Biochemist: The target is a protein-tyrosine-phosphatase from Pseudomonadota.

Target sequence: MKILFVCTGNICRSPTAEAVARNKAKLLGLSDKFVFDSAGTEDYHLNDRPDPRSIETASKYGVSFDGIKARQINEKDFEKFDLIIAMDKSHQSHLLKIAQNQMQKNKVKLFLEFFKEKNSWNDEIIDPYYKTLDSFDEVFKLISSAVDNFFNKFSSTTN

Starting minibinder sequence: MKKLTKKQKAKAKYLLGWLEVAREKDFDSEEEKLKYAAEFFKEIYEKGKIDFDPDSLEYIAVAAMYKLKQGDREEFEELYEKLKEAL

Folding the sequences together gives this model.
């Protein structure tokens, strides 16, 4: 299963989701069943490393961003990936606008709806970009919890 | 007051992120601090991302990291706050 995470700049939310999901799949012995990647809707940070605040936050939990560089989503991604995961509703709207047909639109999912049961309070991952380091920790924990929930549901039932 | 494009603001905030980690991090040694500063300069200079306008947010971020490298904590804090207030 090939999964692409998408946010605006591909330096905070989507690379965190990629790194967390890849690390969890490795810990569960599922690396051969998943391909994770991330991209941005914009070209603001092409080839930048993930935001240093995200890297520092993730290191506290033993999660590495090694090899992750910011890139912009392109039309080949809609062909290559089985799922394209929007980190918030603005990303979802953007992805639906650039999808070329209904098959591609069907690949677009909202992160918290897909990885965690939807709740009435929050179905988006907030952008920590203009906020404090505490916001980066909160975003990391939310992404990690949702990824854990996803793997607990599928890994326990498929074997 | 400067009029920033979305791209300029995003880049400046990315550079602020480097300074915020440097500001909060308890470096184990002078060598670790110099290595962090070197990685910052490498990231910026190799990609041709520096605006040499002294009033640019990119220039302020580079100057701040240079002051941190030199051990000029007071000047680092002044430049850090200048960048933060502009964003």
């Amino acid at each position: 299963m090939k999964i692409l995470f998408v946010c605006t700049g591909n330096i905070c939310r989507s690379p965190t989701a990629e790194a967390v999901a890849r690390n969890k799949a490795k810990l569960l012995g599922l690396s051969d069943k998943f391909v994770f990647d991330s991209a941005g809707t914009e070209d603001y940070h092409l080839n930048d490393r993930p935001d240093p605040r995200s890297i520092e936050t993730a290191s506290k939990y033993g999660v590495s961003f090694d090899g992750i560089k910011a890139r912009q989503i392109n039309e080949k991604d809609f062909e290559k990936f089985d799922l394209i995961i929007a980190m918030d509703k603005s990303h979802q709207s953007h992805l639906l606008k650039i999808a070329q047909n209904q098959m591609q639109k069907n690949k677009v999912k909202l992160f918290l709806e897909f990885f965690k049961e939807k709740n009435s309070w929050n179905d988006e991952i907030i952008d920590p970009y203009y906020k404090t380091l505490d916001s980066f920790d909160e975003v990391f924990k939310l992404i990690s919890s949702a990824v854990d929930n996803f793997f607990n549901k599928f890994s326990s039932t498929t074997n | 007051m400067k009029k920033l494009t979305k791209k300029q603001k995003a880049k400046a905030k990315y550079l602020l992120g480097w300074l915020e980690v440097a500001r909060e991090k308890d470096f184990d040694s002078e060598e670790e601090k110099l290595k962090y500063a070197a990685e910052f300069f490498k990231e910026i200079y190799e990609k041709g991302k520096i605006d040499f306008d002294p009033d640019s947010l990119e220039y302020i971020a580079v100057a701040a990291m240079y002051k941190l490298k030199q051990g000029d904590r007071e000047e680092f804090e002044e430049l850090y706050e200048k960048l933060k207030e502009a964003l």

Structural biologist: Every structure here, and every gain, loss or unchanged result, is computed rather than measured.

Biochemist: The first trial changes binder lysine 13 to asparagine. What happens?

Structural biologist: Predicted affinity increases, making this the baseline. Lysine, in the binder's first helix, rests against target Tyr129 and Tyr130. Asparagine keeps those contacts and adds backbone-mediated hydrogen bonds with target Arg53 and Tyr129. A short, neutral side chain probably sits more comfortably beside that arginine.

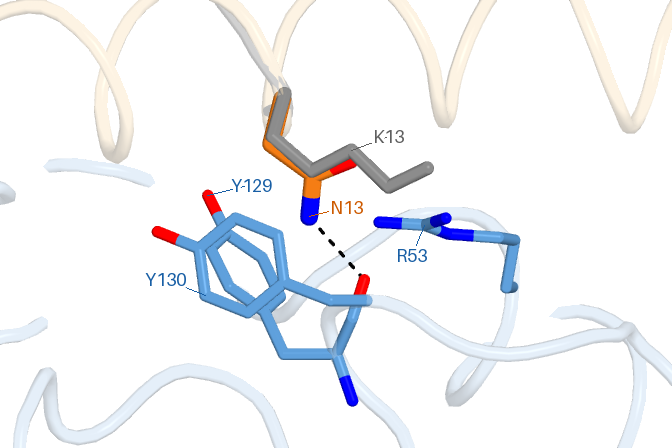
Binder lysine 13 (gray) to asparagine (orange), with target Arg53, Tyr129 and Tyr130 (blue). Dashes in these pictures mark polar contacts in a single prediction; only those that persist from model to model count as bonds in the text.

Biochemist: What about asparagine 13 to tyrosine, with lysine 47 to asparagine in the second helix?

Structural biologist: Predicted affinity is lower, so neither stays. Tyrosine touches the same target tyrosines but lacks asparagine's hydrogen bonds. Binder position 47 loses its salt bridge to target Asp48, although binder Lys11 picks one up. Either substitution could be responsible.

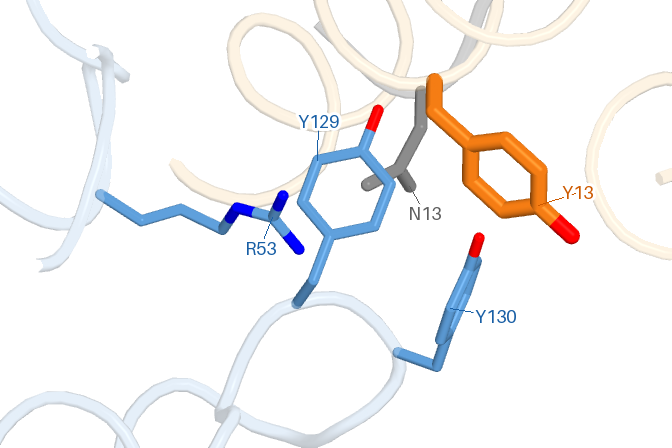
Binder asparagine 13 to tyrosine, with target Arg53, Tyr129 and Tyr130.

Biochemist: And glutamate 20 to arginine, in the first helix?

Structural biologist: A large predicted loss, and the baseline stands. The glutamate forms a salt bridge with target Arg53, so reversing its charge plausibly turns attraction into repulsion. That is an inference, since the variant cannot be reliably placed on the target.

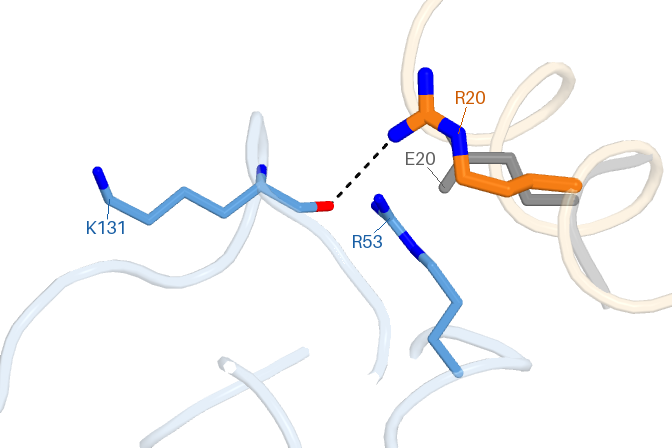
Binder glutamate 20 to arginine, with target Arg53 and Lys131.

Biochemist: Suppose asparagine 13 goes to tryptophan and tryptophan 18 to valine.

Structural biologist: The pair is expected to hurt badly and is dropped. No dependable complex emerges. Tryptophan may be too bulky to reproduce binder Asn13's hydrogen bonds, while valine may fall short of target Pro52, which binder Trp18 leans against.

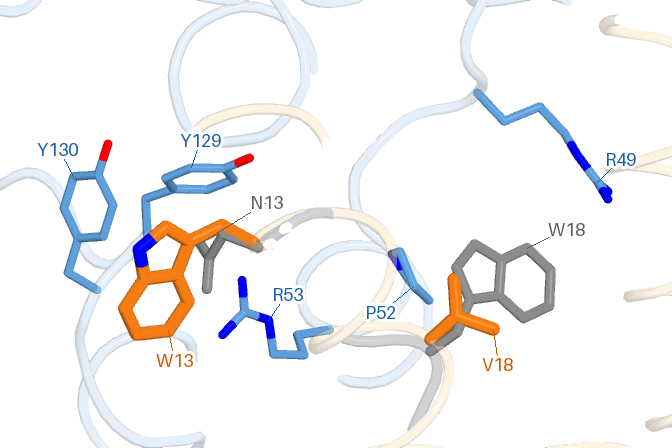
Binder asparagine 13 to tryptophan and tryptophan 18 to valine, with target Pro52, Arg53 and Tyr129.

Biochemist: How about tyrosine 14 to proline, glutamate 20 to arginine, tyrosine 36 to phenylalanine and lysine 47 to isoleucine?

Structural biologist: Predicted affinity decreases sharply, with no clear binding arrangement, so none is kept. Binder Tyr14 nestles among target Ile11, His45, Asp48, Asp51 and Pro52. Proline removes that aromatic ring and may kink the first helix. However, arginine at 20 is already damaging alone, so proline's share is unknown.

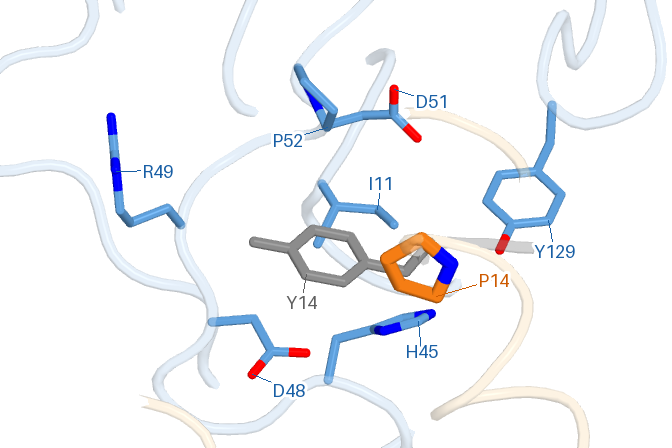
Binder tyrosine 14 to proline, with target Ile11, His45, Asp48 and Pro52.

Biochemist: Next come lysine 9 to tyrosine, alanine 10 to threonine, tyrosine 14 to glutamate and valine 21 to arginine.

Structural biologist: That design is far less likely to bind, by the model, and is set aside. Its placement is uncertain, but glutamate would face target Asp48 and Asp51, inviting repulsion. Arginine might also crowd the spot where binder Val21 meets target Pro52, Arg53 and Glu56.

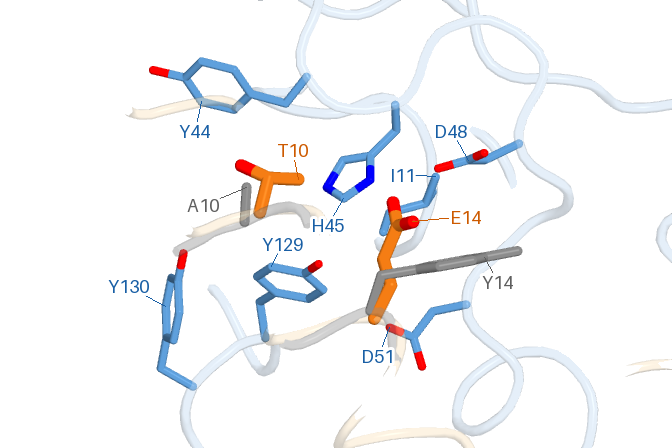
Binder tyrosine 14 to glutamate and alanine 10 to threonine, overlaid on the earlier pose, with target Tyr44, Asp48 and Asp51.

Biochemist: Does glutamate 39 to aspartate matter?

Structural biologist: Predicted affinity is about the same, and the baseline keeps glutamate. This second-helix residue only grazes target Arg49, and the shorter aspartate makes no lasting contact. There seems to be little to lose.

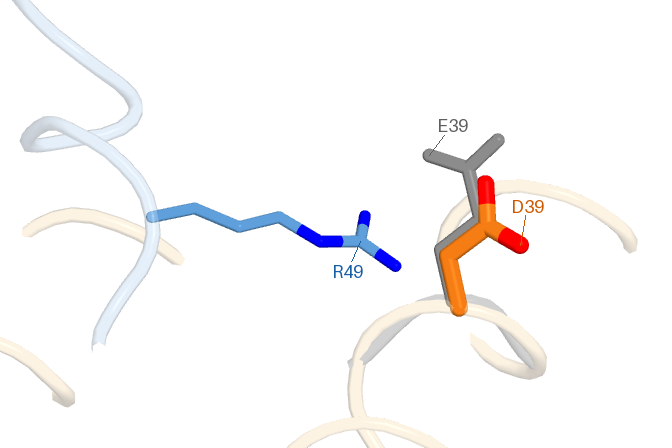
Binder glutamate 39 to aspartate, with target Arg49.

Biochemist: What does glycine 17 to alanine do?

Structural biologist: It is predicted to be neutral, so glycine stays. The added methyl group makes fuller contact from the first helix to target Pro52 and Arg53, but binder Asn13 loses its hydrogen bonds and binder Tyr14 loses touch with target Asp51. These effects may cancel.

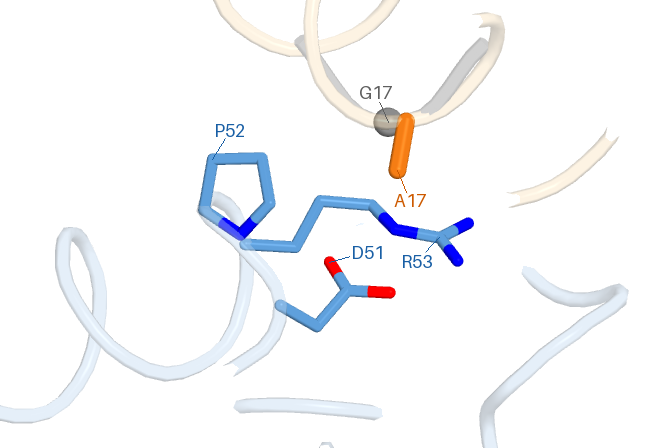
Binder glycine 17 to alanine, with target Asp51, Pro52 and Arg53.

Biochemist: And glutamate 43 to glutamine, in the second helix?

Structural biologist: Predicted affinity is essentially unchanged, as is the baseline. Glutamine removes a negative charge near target Asp48 and still lies against target Arg49, but gives up the hydrogen bond to that arginine's backbone. It looks like an even trade.

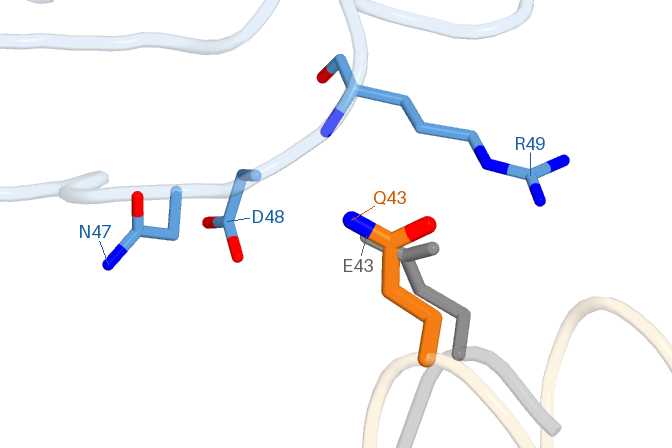
Binder glutamate 43 to glutamine, with target Asn47, Asp48 and Arg49.

Biochemist: Take lysine 7 to arginine, asparagine 13 to lysine, tyrosine 14 to lysine and glutamate 39 to glutamine.

Structural biologist: Together they give a large predicted loss and are discarded. The new contacts cannot be trusted, but the set undoes the earlier gain at 13 and removes binder Tyr14. Lysine might complement the nearby target aspartates, yet probably cannot fill the ring's space.

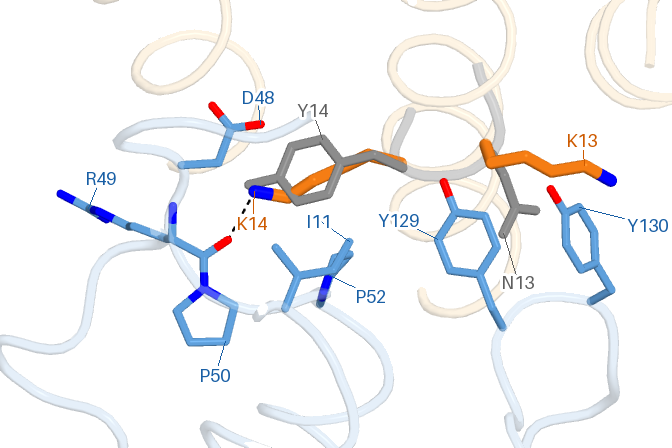
Binder tyrosine 14 and asparagine 13 each to lysine, with target Asp48, Pro52 and Tyr129.

Biochemist: What about tryptophan 18 to tyrosine, glutamate 20 to threonine, glutamate 39 to aspartate and leucine 87 to isoleucine?

Structural biologist: Predicted affinity is higher, and all four enter the baseline. Binder Tyr18 still covers target Pro52 and adds a hydrogen bond to target Arg49. Binder Thr20 touches target Arg53 without the old salt bridge, so a negative charge there appears dispensable. At the binder's end, Ile87 newly reaches target Tyr130, while binder Asp39 stays out of contact. Elsewhere, binder Glu43 gains a salt bridge and binder Lys7 loses one. No single substitution can take the credit.

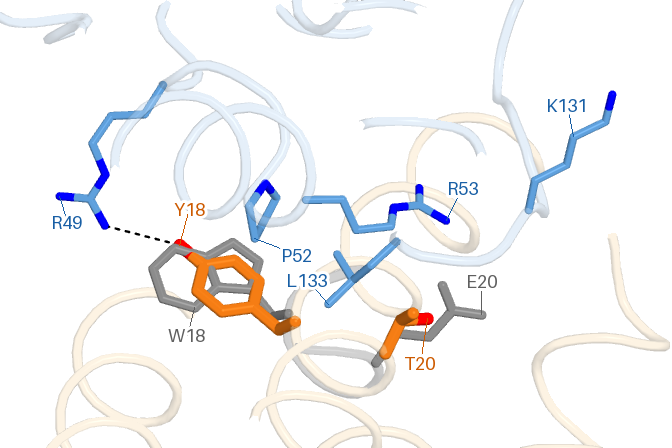
Binder glutamate 20 to threonine and tryptophan 18 to tyrosine, with target Arg49, Pro52 and Arg53.

Biochemist: Then asparagine 13 to glutamate, with leucine 57 to proline?

Structural biologist: A predicted gain, and both carry forward. Binder Glu13 trades contacts with target Tyr129 and Tyr130 for salt bridges to target Arg53 and Lys131. Binder Leu16 now meets target Lys131, and binder Thr20 meets target Thr132. Position 57, in the binder's third helix, has no stable target contact before or after. This trial alone cannot separate the substitutions.

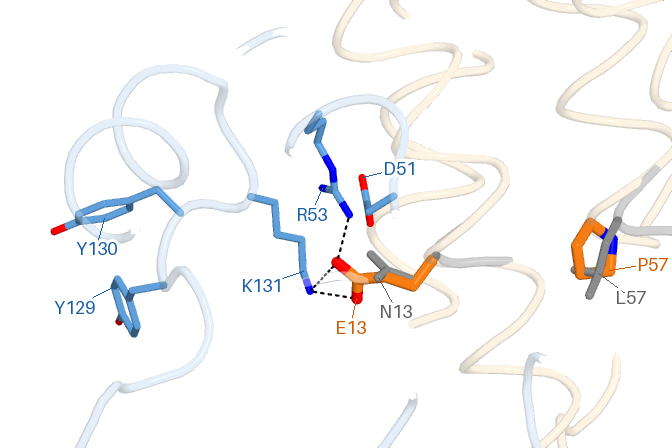
Binder asparagine 13 to glutamate and leucine 57 to proline, with target Arg53, Tyr130 and Lys131.

Biochemist: How do lysine 7 to alanine, leucine 16 to tyrosine, glutamate 24 to leucine and isoleucine 87 to proline fare?

Structural biologist: Predicted affinity is much lower, so the baseline holds. Binder position 7 lets go of target Tyr44, and positions 16 and 87 leave target Lys131. Binder Leu24 still touches target Leu133, but loses glutamate's hydrogen bond to its backbone and the contact with target Thr132. Binder Glu13's salt bridges also disappear, suggesting disruption along much of the first helix.

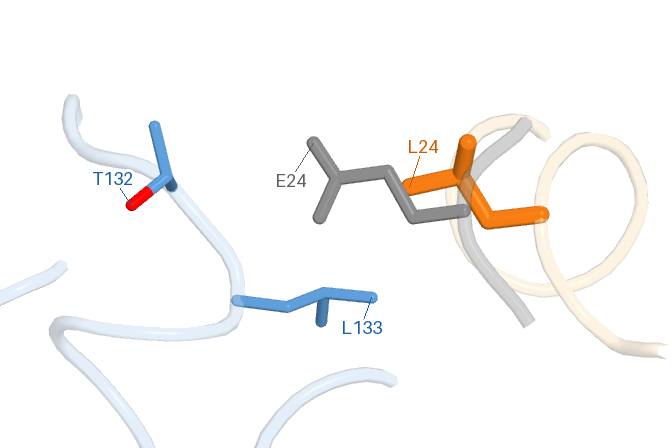
Binder glutamate 24 to leucine, with target Thr132 and Leu133.

Biochemist: Consider alanine 10 to lysine, valine 21 to alanine, lysine 47 to tyrosine and isoleucine 87 to aspartate.

Structural biologist: They are expected to hurt greatly, and none stays. With no convincing bound structure, the old contacts are the only guide. Lysine may crowd target Tyr44, alanine offers less surface to target Pro52, and tyrosine cannot make the salt bridge to target Asp48.

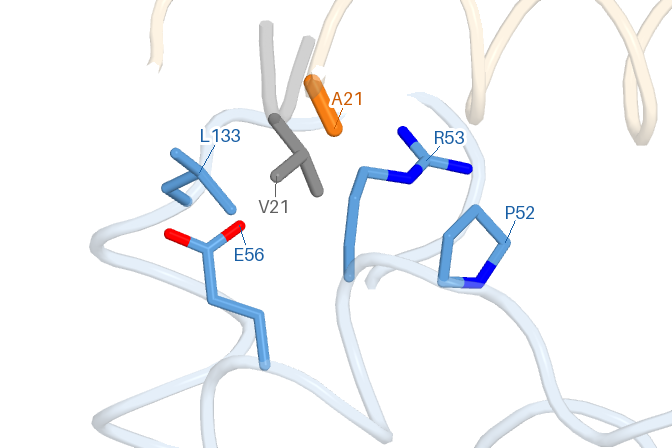
Binder valine 21 to alanine, with target Pro52, Arg53 and Glu56.

Biochemist: And glycine 17 to leucine alone?

Structural biologist: Predicted affinity decreases steeply, so glycine remains. It lies close to target Asp51, Pro52 and Arg53. The variant's position is unresolved, but a gap that tolerates alanine in an earlier baseline probably has no room for leucine.

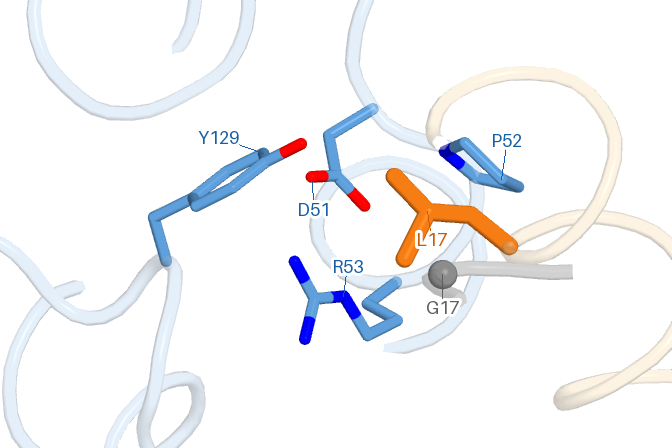
Binder glycine 17 to leucine, with target Asp51, Pro52 and Arg53.

Biochemist: What follows from lysine 11 to histidine, leucine 16 to phenylalanine, tyrosine 18 to methionine and glutamate 24 to leucine?

Structural biologist: A large predicted loss, with no reliable complex, leaves the baseline in place. The set removes the ring against target Pro52 and the side chain that hydrogen-bonds to target Leu133. Both trials containing binder Leu24 fare poorly, though neither isolates it.

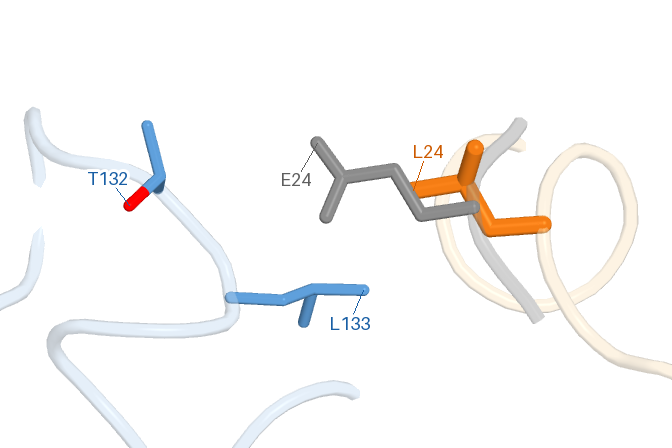
Binder glutamate 24 to leucine, with target Thr132 and Leu133.

Biochemist: How about lysine 6 to arginine, tyrosine 14 to phenylalanine, threonine 20 to methionine and lysine 25 to alanine?

Structural biologist: By the model, this design is much less likely to bind, and it is not kept. Its contacts are uncertain. Phenylalanine lacks the hydroxyl that probably links binder Tyr14 to the backbone of target Arg49, and alanine removes the salt bridge from the binder's loop to target Glu56. The other substitutions may contribute too.

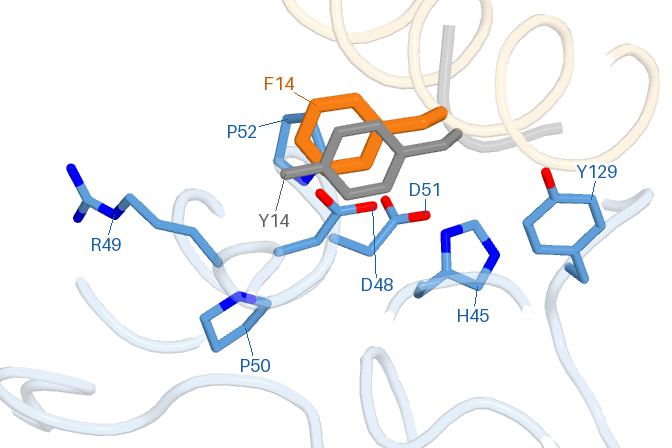
Binder tyrosine 14 to phenylalanine, with target His45, Asp48 and Arg49.

Biochemist: And glutamate 13 to asparagine?

Structural biologist: Predicted affinity increases, giving a new baseline. The salt bridges to target Arg53 and Lys131 go, while asparagine hydrogen-bonds to that arginine. Perhaps a compact, neutral amide costs less to draw out of water. This design differs from the earlier Asn13 baseline only by proline 57, which points to proline as the source of that paired trial's predicted gain. Its contacts do not explain why.

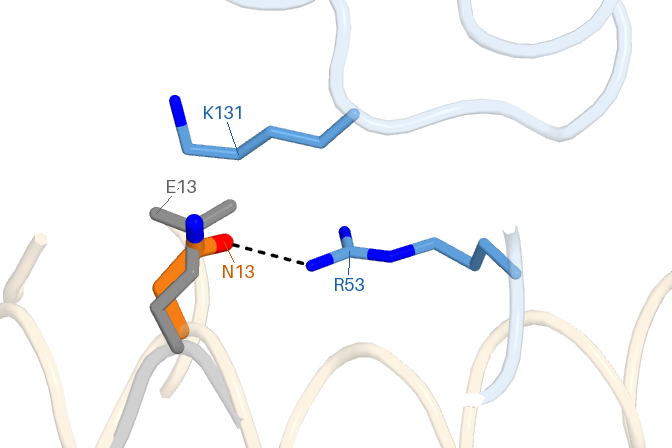
Binder glutamate 13 to asparagine, with target Arg53 and Lys131.

Biochemist: Which design is best overall?

Structural biologist: This one: MKKLTKKQKAKANYLLGYLTVAREKDFDSEEEKLKYAADFFKEIYEKGKIDFDPDSPEYIAVAAMYKLKQGDREEFEELYEKLKEAI

It carries Asn13, Tyr18, Thr20, Asp39, Pro57 and Ile87. Its predicted affinity is far higher than the starting design's, and its interface is modelled with confidence.

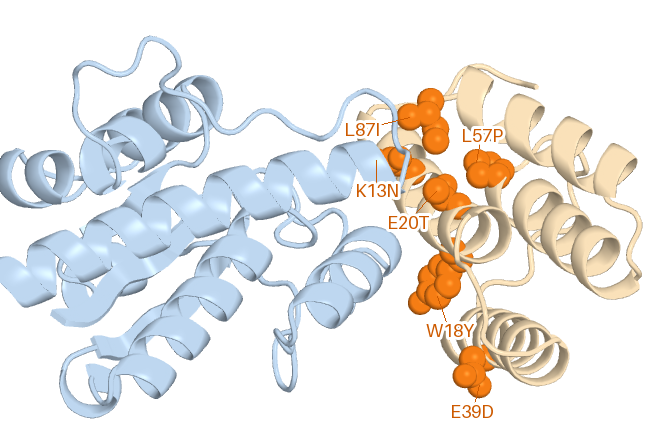
The final complex, with the target pale blue, the binder pale orange and side chains that differ from the start as orange spheres.

Biochemist: So what does this target want from a binder?

Structural biologist: The predictions favor a closely fitted first helix. Single substitutions give the clearest advice: a short, neutral hydrogen-bonding asparagine at binder position 13, facing target Arg53, and glycine or alanine at 17. Position 20 accommodates threonine or glutamate, but arginine there is strongly disfavored.

Grouped substitutions suggest, less firmly, keeping binder Tyr14 with both ring and hydroxyl, a small Ala10 against target Tyr44, and an aromatic residue at 18 plus valine at 21 around target Pro52. At the edges, the favored design pairs binder Lys7, Lys25 and Lys47 with target Asp43, Glu56 and Asp48, respectively, binder Leu16 with target Lys131, and binder Glu24 with the backbone of target Leu133. Away from the interface, binder Pro57 appears helpful.

Conservative changes at binder positions 39 and 43 make little difference. The predictions argue against bulk at 13 or 17, positive charge beside target Arg53, and replacing binder Tyr14.